Researcher: The target is a DUF1617 family protein, possibly just one domain of it: MIVRIEKSKLAAIINLLYDLPLKGKQSRHRTKFIKLLHERLEEYREDIKQLLKEHCNLDESGEPVVKDDNTYDVKDIEAYIKDKKELDEEEIVIEGGDVQGMLKTVKEILFNCDREFRGEEAMIYDYICEKFEEGEGK

The starting design is a 69-residue minibinder: GPLENYPQIYYEYDGKIYAKVFYSSDDPSAADDAYDFYEVYKDENGETQYKLVLVEALDIDELKEIDVQ

In silico complex, binder last:
Amino acid sequence: MIVRIEKSKLAAIINLLYDLPLKGKQSRHRTKFIKLLHERLEEYREDIKQLLKEHCNLDESGEPVVKDDNTYDVKDIEAYIKDKKELDEEEIVIEGGDVQGMLKTVKEILFNCDREFRGEEAMIYDYICEKFEEGEGK
Amino acid sequence: GPLENYPQIYYEYDGKIYAKVFYSSDDPSAADDAYDFYEVYKDENGETQYKLVLVEALDIDELKEIDVQ
Repeated sequence: MIVRIEKSKLAAIINLLYDLPLKGKQSRHRTKFIKLLHERLEEYREDIKQLLKEHCNLDESGEPVVKDDNTYDVKDIEAYIKDKKELDEEEIVIEGGDVQGMLKTVKEILFNCDREFRGEEAMIYDYICEKFEEGEGK
Repeated sequence: GPLENYPQIYYEYDGKIYAKVFYSSDDPSAADDAYDFYEVYKDENGETQYKLVLVEALDIDELKEIDVQ
């Protein structure tokens, strides 16, 4: 099983899984999965900070200038948008023999979940379920 | 403009128009944590322009979703 997740979806998936009432092996494996996603989310957030530094004029401390109207001083907005799109479309890849037991457990949690979802939560639930189904055929 | 190909949700607050922009999704109804906010305005030529907002400065709970176009 190989699970691919867009970086832009990481925080929402973490929040959904975090709130599931689980015990025993299910709780341990959900927590391990969340920790893996959270490490990648922190890297993604750092990449966003670096992207802003590259595209914005900087102050004396090397941080992006923020104008009086609370907007960034962006040198080339089209270049920023292009690079942000590329970053947000990047996927993390969860693979390897050492995580297969965890991935199988998380898939079972998601597919046997009794919780009813609505709105944005339902959209992210459907997204992560699809990623596990796609990964199963791999 | 440079954002016309991206899903956007428009908001109004304190006489300003904002666009919440999703870069990795073609469907604005999809849940997505990775977004930017832009202040939207008309320039001197009547062209729509965007300024990248420091999200921490927004009172997101006070933004009111609007229909534009």

How does it sit?

Modeller: All structures here are computed rather than measured, as is every verdict on whether binding rises, falls or holds. The binder's fourth strand pairs with the target's backbone at Tyr72. Binder Pro2, Leu3, Tyr6, Tyr23, Asp36 and Tyr38 line the target helix carrying Ile77, Tyr80 and Ile81, while a binder loop spanning positions 24 to 34 reaches target Ser8, Lys9 and Glu120.

Researcher: With that as the baseline, how would you characterise the impact of P2I and L52V on the bound state?

Modeller: It is predicted to be destabilised. Binder Ile2 adds a contact with target Ile77, and Val52 keeps leucine's backbone hydrogen bond and its packing against target Tyr72, Val74 and Tyr80. The shorter valine may fill that space less well, but the contacts don't explain the drop.

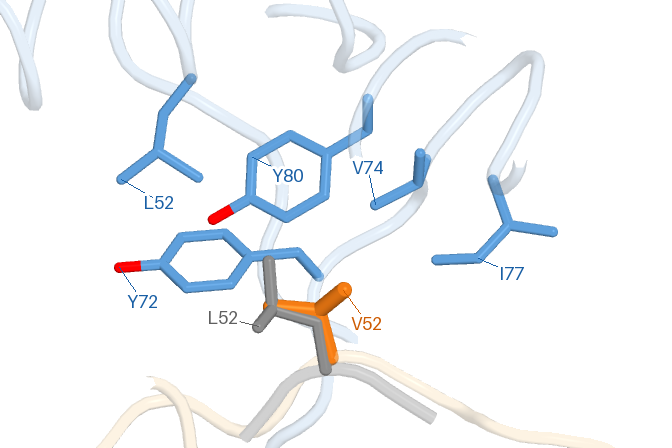
L52V near target Tyr72, Val74 and Tyr80, with the old side chain gray, the new one orange and target residues blue. Dashes in these pictures mark polar contacts in a single prediction; the description keeps to bonds found in a majority of the models.

Researcher: Do S25Q and Y38N push affinity up or down?

Modeller: Sharply down, in the prediction. Binder Ser25 only grazes target Lys9, and glutamine finds no lasting partner. Binder Tyr38 rests on target Ile77, a contact that asparagine loses, plausibly because a small polar group covers a hydrophobic side chain poorly.

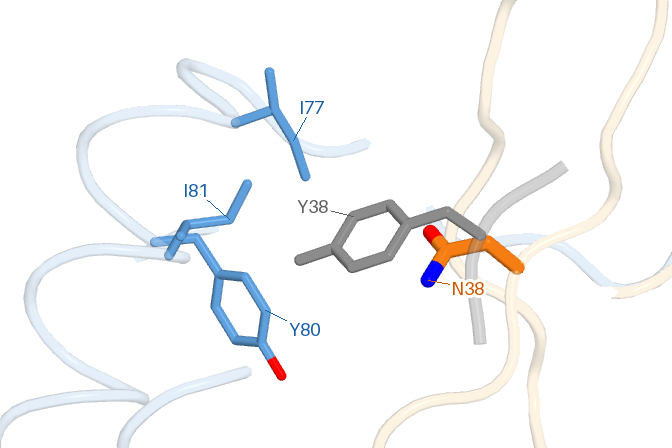
Y38N beside target Ile77, Tyr80 and Ile81.

Researcher: Where does the A30G, Y38D mutant land relative to the baseline?

Modeller: Far below it, with no reliable binding mode predicted. Binder Ala30 hardly meets target Met123, though glycine could loosen its loop. Aspartate at 38 would put a charge against target Ile77, which seems the likelier cost.

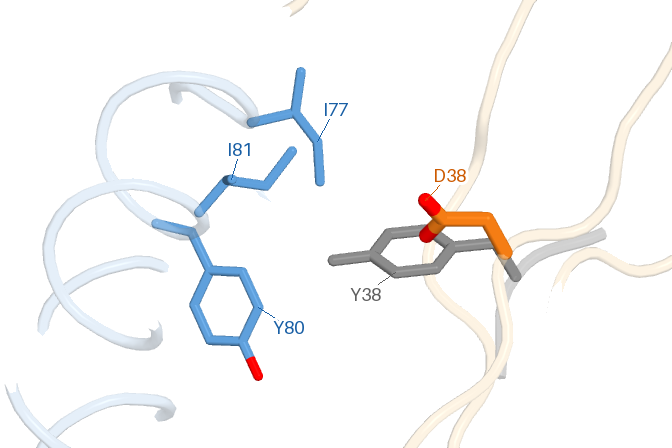
Y38D overlaid on the baseline's pose, near target Ile77, Tyr80 and Ile81.

Researcher: I'm thinking about D36S with L52R. Worth it?

Modeller: Probably not; binding is predicted to fall steeply, and the binder's placement becomes uncertain. Binder Asp36 hydrogen-bonds to target Tyr80, which serine may be too short to reach. Arginine would bring a long, charged side chain into the hydrophobic site of binder Leu52. Either could be responsible.

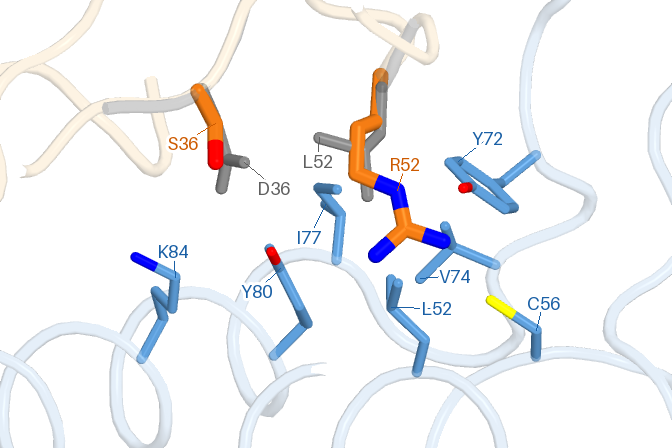
L52R and D36S overlaid on the baseline's pose, near target Tyr72, Val74 and Tyr80.

Researcher: Does the E39H, L52S mutant bind more tightly than the baseline?

Modeller: No, much less tightly by prediction, and no convincing complex emerges. Replacing binder Glu39 should ease repulsion from target Asp69. Any benefit is perhaps swamped by serine at 52, which offers little to target Tyr72, Val74 and Tyr80.

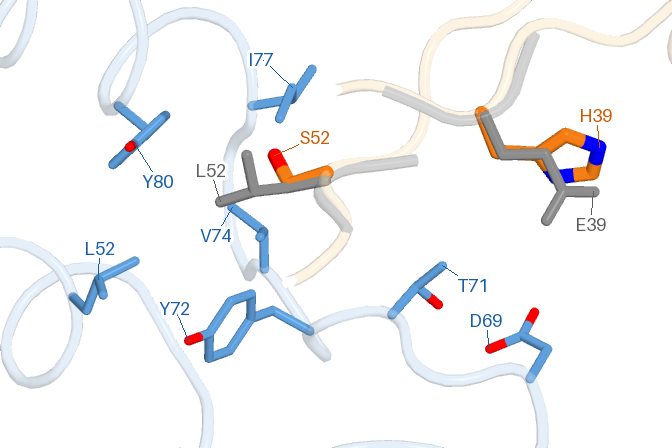
L52S and E39H overlaid on the baseline's pose, near target Asp69, Tyr72 and Tyr80.

Researcher: What do Y38L and V53A do to the bound state?

Modeller: It is predicted to be essentially unaltered, so the baseline stays. Binder Leu38 only brushes target Ile77 and Ile81, and position 53 remains marginal beside target Asn70 and Thr71. Since leucine is tolerated where asparagine and aspartate fare badly, hydrophobic character at 38 may matter more than the ring.

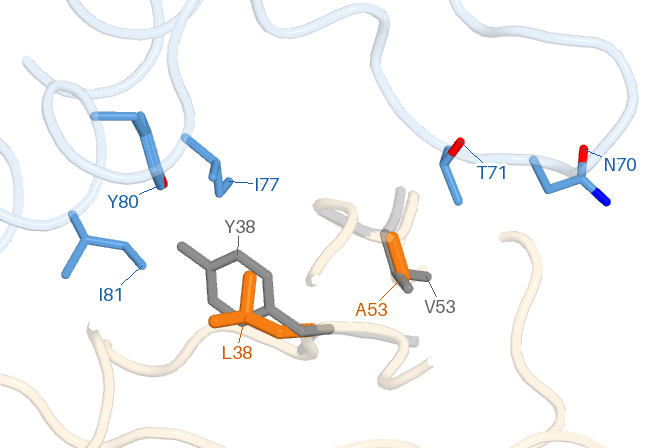
Y38L and V53A with target Asn70, Thr71, Ile77 and Ile81.

Researcher: Which way do Y6T and D36Q move affinity?

Modeller: Down, the modelling suggests, and the binder shifts position. Binder Tyr6 lies against target Ile81 and Lys85, whereas the smaller threonine holds neither. Binder Gln36 keeps the hydrogen bond to target Tyr80 and adds packing on Lys84, so I suspect the missing ring.

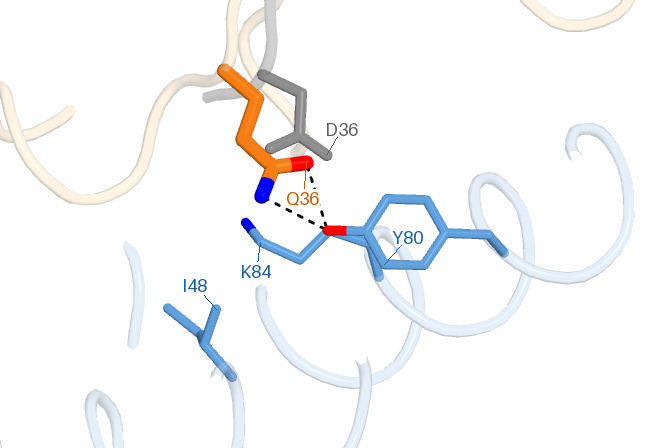
D36Q near target Ile48, Tyr80 and Lys84.

Researcher: Where does the mutant with A31P and D32T fall against the baseline?

Modeller: Above it in predicted binding, so both substitutions carry forward. Binder Pro31 packs against target Glu120 and Ile124 as alanine does, and may stiffen the loop. Binder Thr32 trades aspartate's salt bridge with target Lys9 for packing against it and a hydrogen bond to target Ser8. Binder Ser24 loses its own bond to Ser8. The credit belongs to the pair.

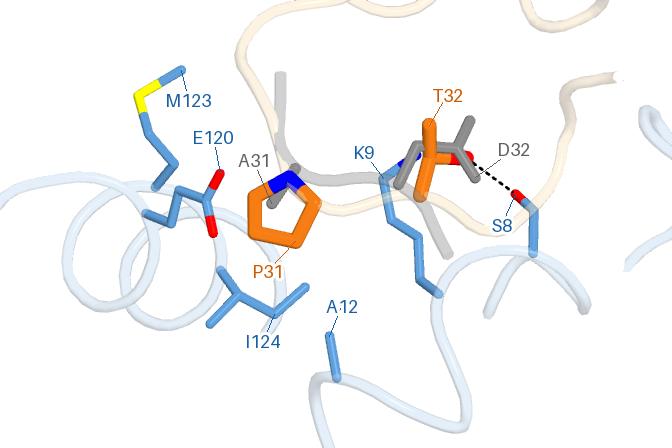
A31P and D32T among target Ser8, Lys9, Glu120 and Ile124.

Researcher: Are P2K and K51Y worth adding?

Modeller: Probably not; a large loss of binding is predicted. Binder Lys2 gives up proline's packing on target Glu78 and Ile81. Binder Tyr51 still touches target Thr71 but, being uncharged, cannot keep lysine's salt bridge to Asp69. Both losses could contribute.

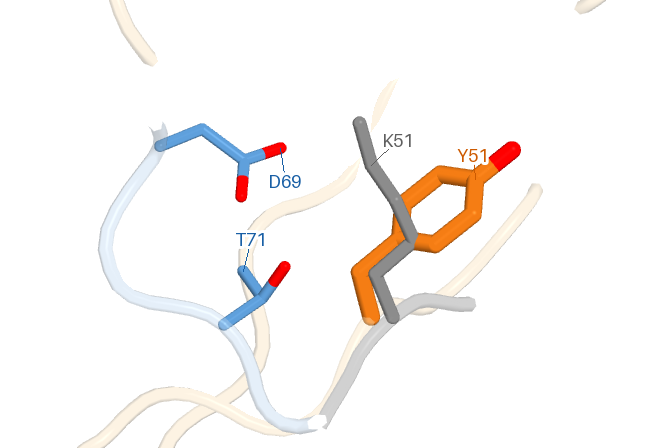
K51Y beside target Asp69 and Thr71.

Researcher: Is binding tighter with P31A and K51N?

Modeller: No, it is predicted to be weaker. Back as alanine, binder position 31 keeps target Glu120 but loses Ile124, and neighbouring Thr32 lets go of target Ser8. Binder Asn51 also forfeits the bridge to target Asp69, so this doesn't isolate the proline's value.

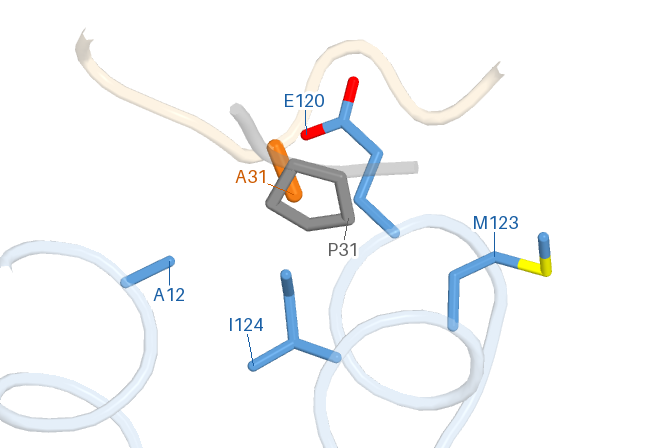
P31A near target Glu120, Met123 and Ile124.

Researcher: How do Y6W and V53N affect the bound state?

Modeller: It is predicted to be greatly destabilised, with no dependable docked arrangement. Tryptophan may be too bulky for binder Tyr6's place on target Ile81 and Lys85. Binder Val53 makes little contact, but asparagine favours strand geometry less and might disturb the pairing next door. Both ideas are tentative.

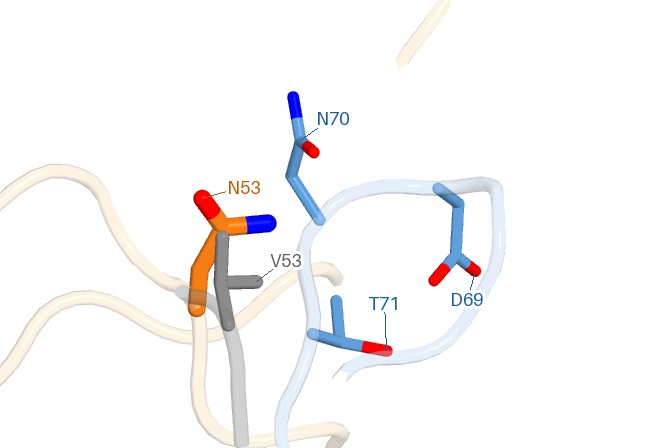
V53N beside target Asp69, Asn70 and Thr71.

Researcher: Your opinion on P2L with A34P: affinity up or down?

Modeller: Down, as computed. Binder Leu2 adds target Ile77 to proline's partners. Binder position 34 moves from target Asp88 to Tyr44 and Ile48, while Thr32 and Asp33 in the same loop lose contacts with target Ser8. Proline's constrained backbone may suit this spot poorly.

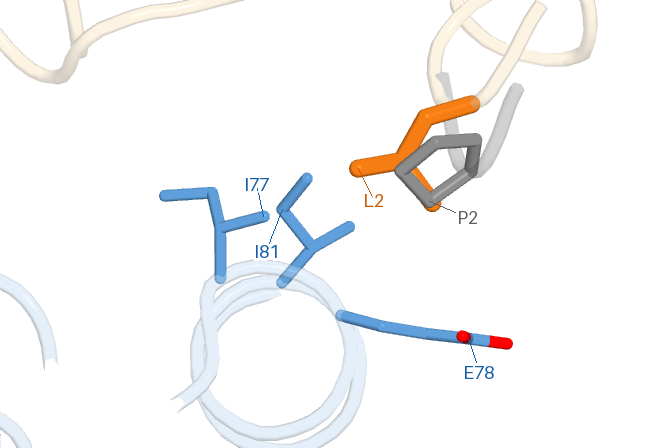
P2L against target Ile77, Glu78 and Ile81.

Researcher: Where does the Y23W, L54A mutant rank?

Modeller: Below the baseline in predicted binding. Binder Trp23 spreads beyond target Lys84 and Lys85 to Ile81 and Asp88, but binder Tyr6 loses Ile81, perhaps crowded out. Binder Ala54 keeps leucine's partners, target Val66, Asn70 and Tyr72, with less surface to offer. I can't separate the two effects.

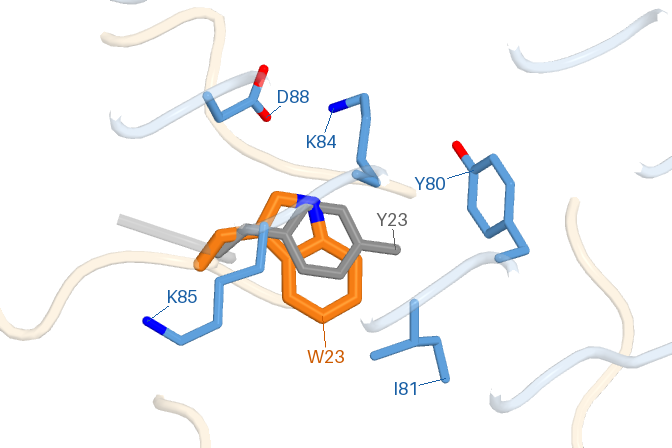
Y23W alongside target Ile81, Lys84, Lys85 and Asp88.

Researcher: What about A30E and L54N? Worth it?

Modeller: Probably, yes. A gain in binding is predicted, and this mutant becomes the baseline. Binder Glu30 keeps alanine's contact with target Met123 and forms a salt bridge with Lys9, restoring a charge partner lost with D32T. Binder Asn54 preserves leucine's packing and backbone bond while adding a hydrogen bond to target Tyr72. Either new polar link could help.

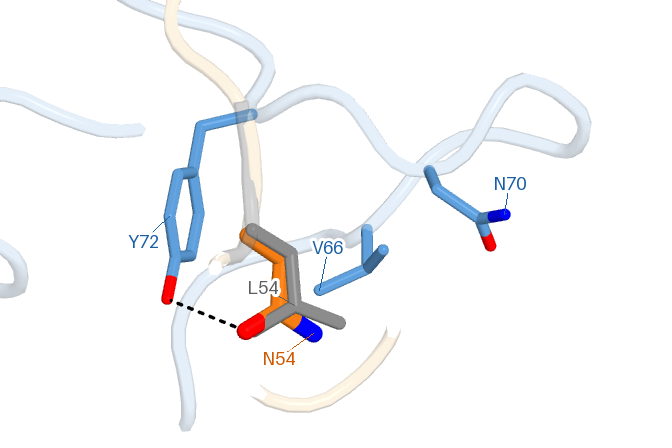
L54N with target Val66, Asn70 and Tyr72.

Researcher: Do S24R and A34N tighten binding further?

Modeller: No, it is predicted to be far weaker. Binder Ser24 sits against target Asp88, whereas arginine ends up near target Lys9, where the positive charges probably repel. Binder Asn34 retains alanine's contact with Asp88, though its extra bulk may also cost something.

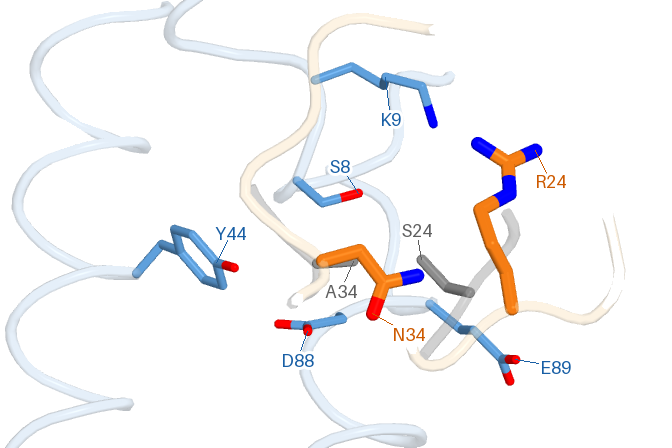
A34N and S24R near target Ser8, Lys9 and Asp88.

Researcher: How would you describe the bound state with Y38H and L52F?

Modeller: Severely destabilised in the prediction, with no trustworthy orientation. Histidine at binder position 38 is a more polar neighbour for target Ile77 than tyrosine. Phenylalanine at 52 is hydrophobic, but its rigid ring may not fit where leucine nestles among target Tyr72, Val74 and Tyr80.

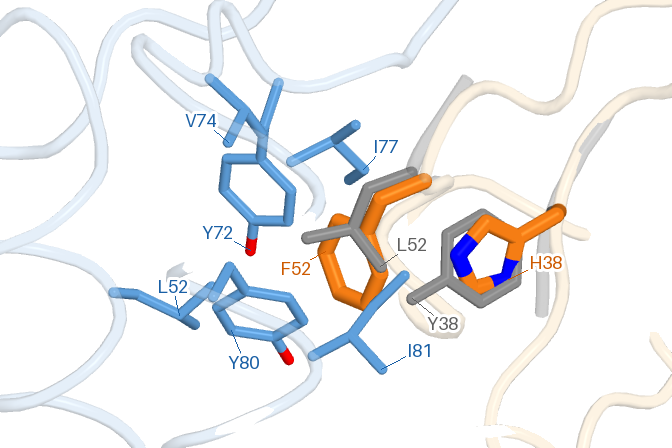
L52F and Y38H overlaid on the baseline's pose, near target Tyr72, Val74, Ile77 and Tyr80.

Researcher: Does P2I with A34G raise or lower affinity?

Modeller: Neither, the prediction suggests, so the baseline stands. Binder Ile2 again adds target Ile77, while Gly34 has only a faint touch on target Asp88, where alanine packs. Isoleucine's tolerance here hints that L52V drove the earlier drop, although the background and partner substitution differ.

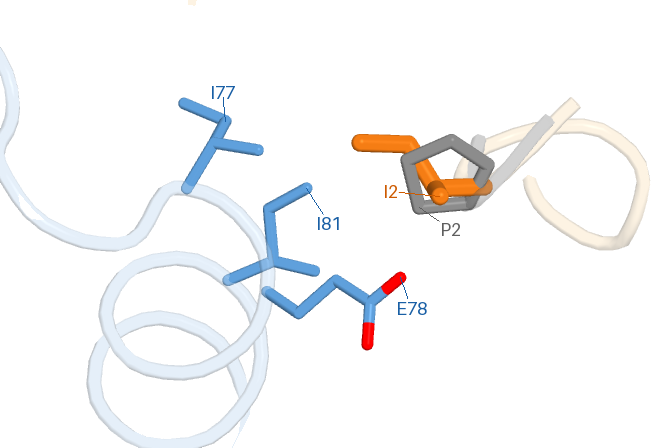
P2I against target Ile77, Glu78 and Ile81.

Researcher: Which design comes out best overall?

Modeller: The one carrying A30E, A31P, D32T and L54N, which has a confidently modelled interface and is predicted to bind better than the start: GPLENYPQIYYEYDGKIYAKVFYSSDDPSEPTDAYDFYEVYKDENGETQYKLVNVEALDIDELKEIDVQ

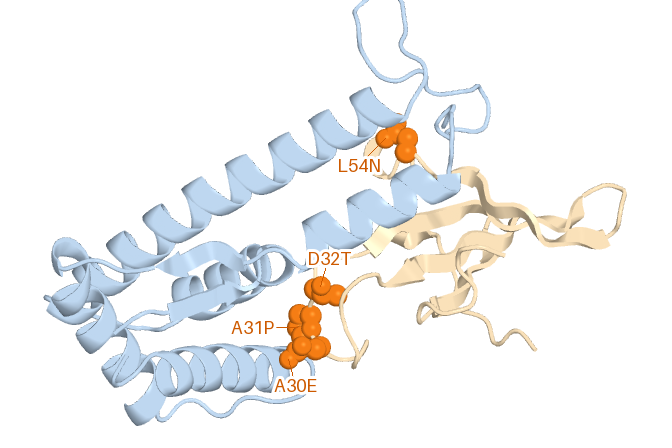
The final complex, with the target pale blue, the binder pale orange and side chains that differ from the start as orange spheres.

Researcher: So what does this target want from a binder?

Modeller: With the caveat that the substitutions come in pairs, the predictions favour keeping a hydrophobic core. That means binder Leu52 against target Tyr72, Val74 and Tyr80, tyrosine or leucine at 38 by target Ile77, and binder Tyr6 and Tyr23 along the same helix. Position 2 accepts proline or isoleucine, without evident reward for extra contact.

Around that core, they favour matched polar partners: binder Lys51 with target Asp69, Asp36 with target Tyr80, Asn54 with target Tyr72, and the binder's Glu30, Pro31 and Thr32 loop against target Ser8 and Lys9. They argue against polar residues at 38, resizing Leu52 or Tyr6, removing the charge at 51, enlarging Ala34, and placing a positive charge near target Lys9.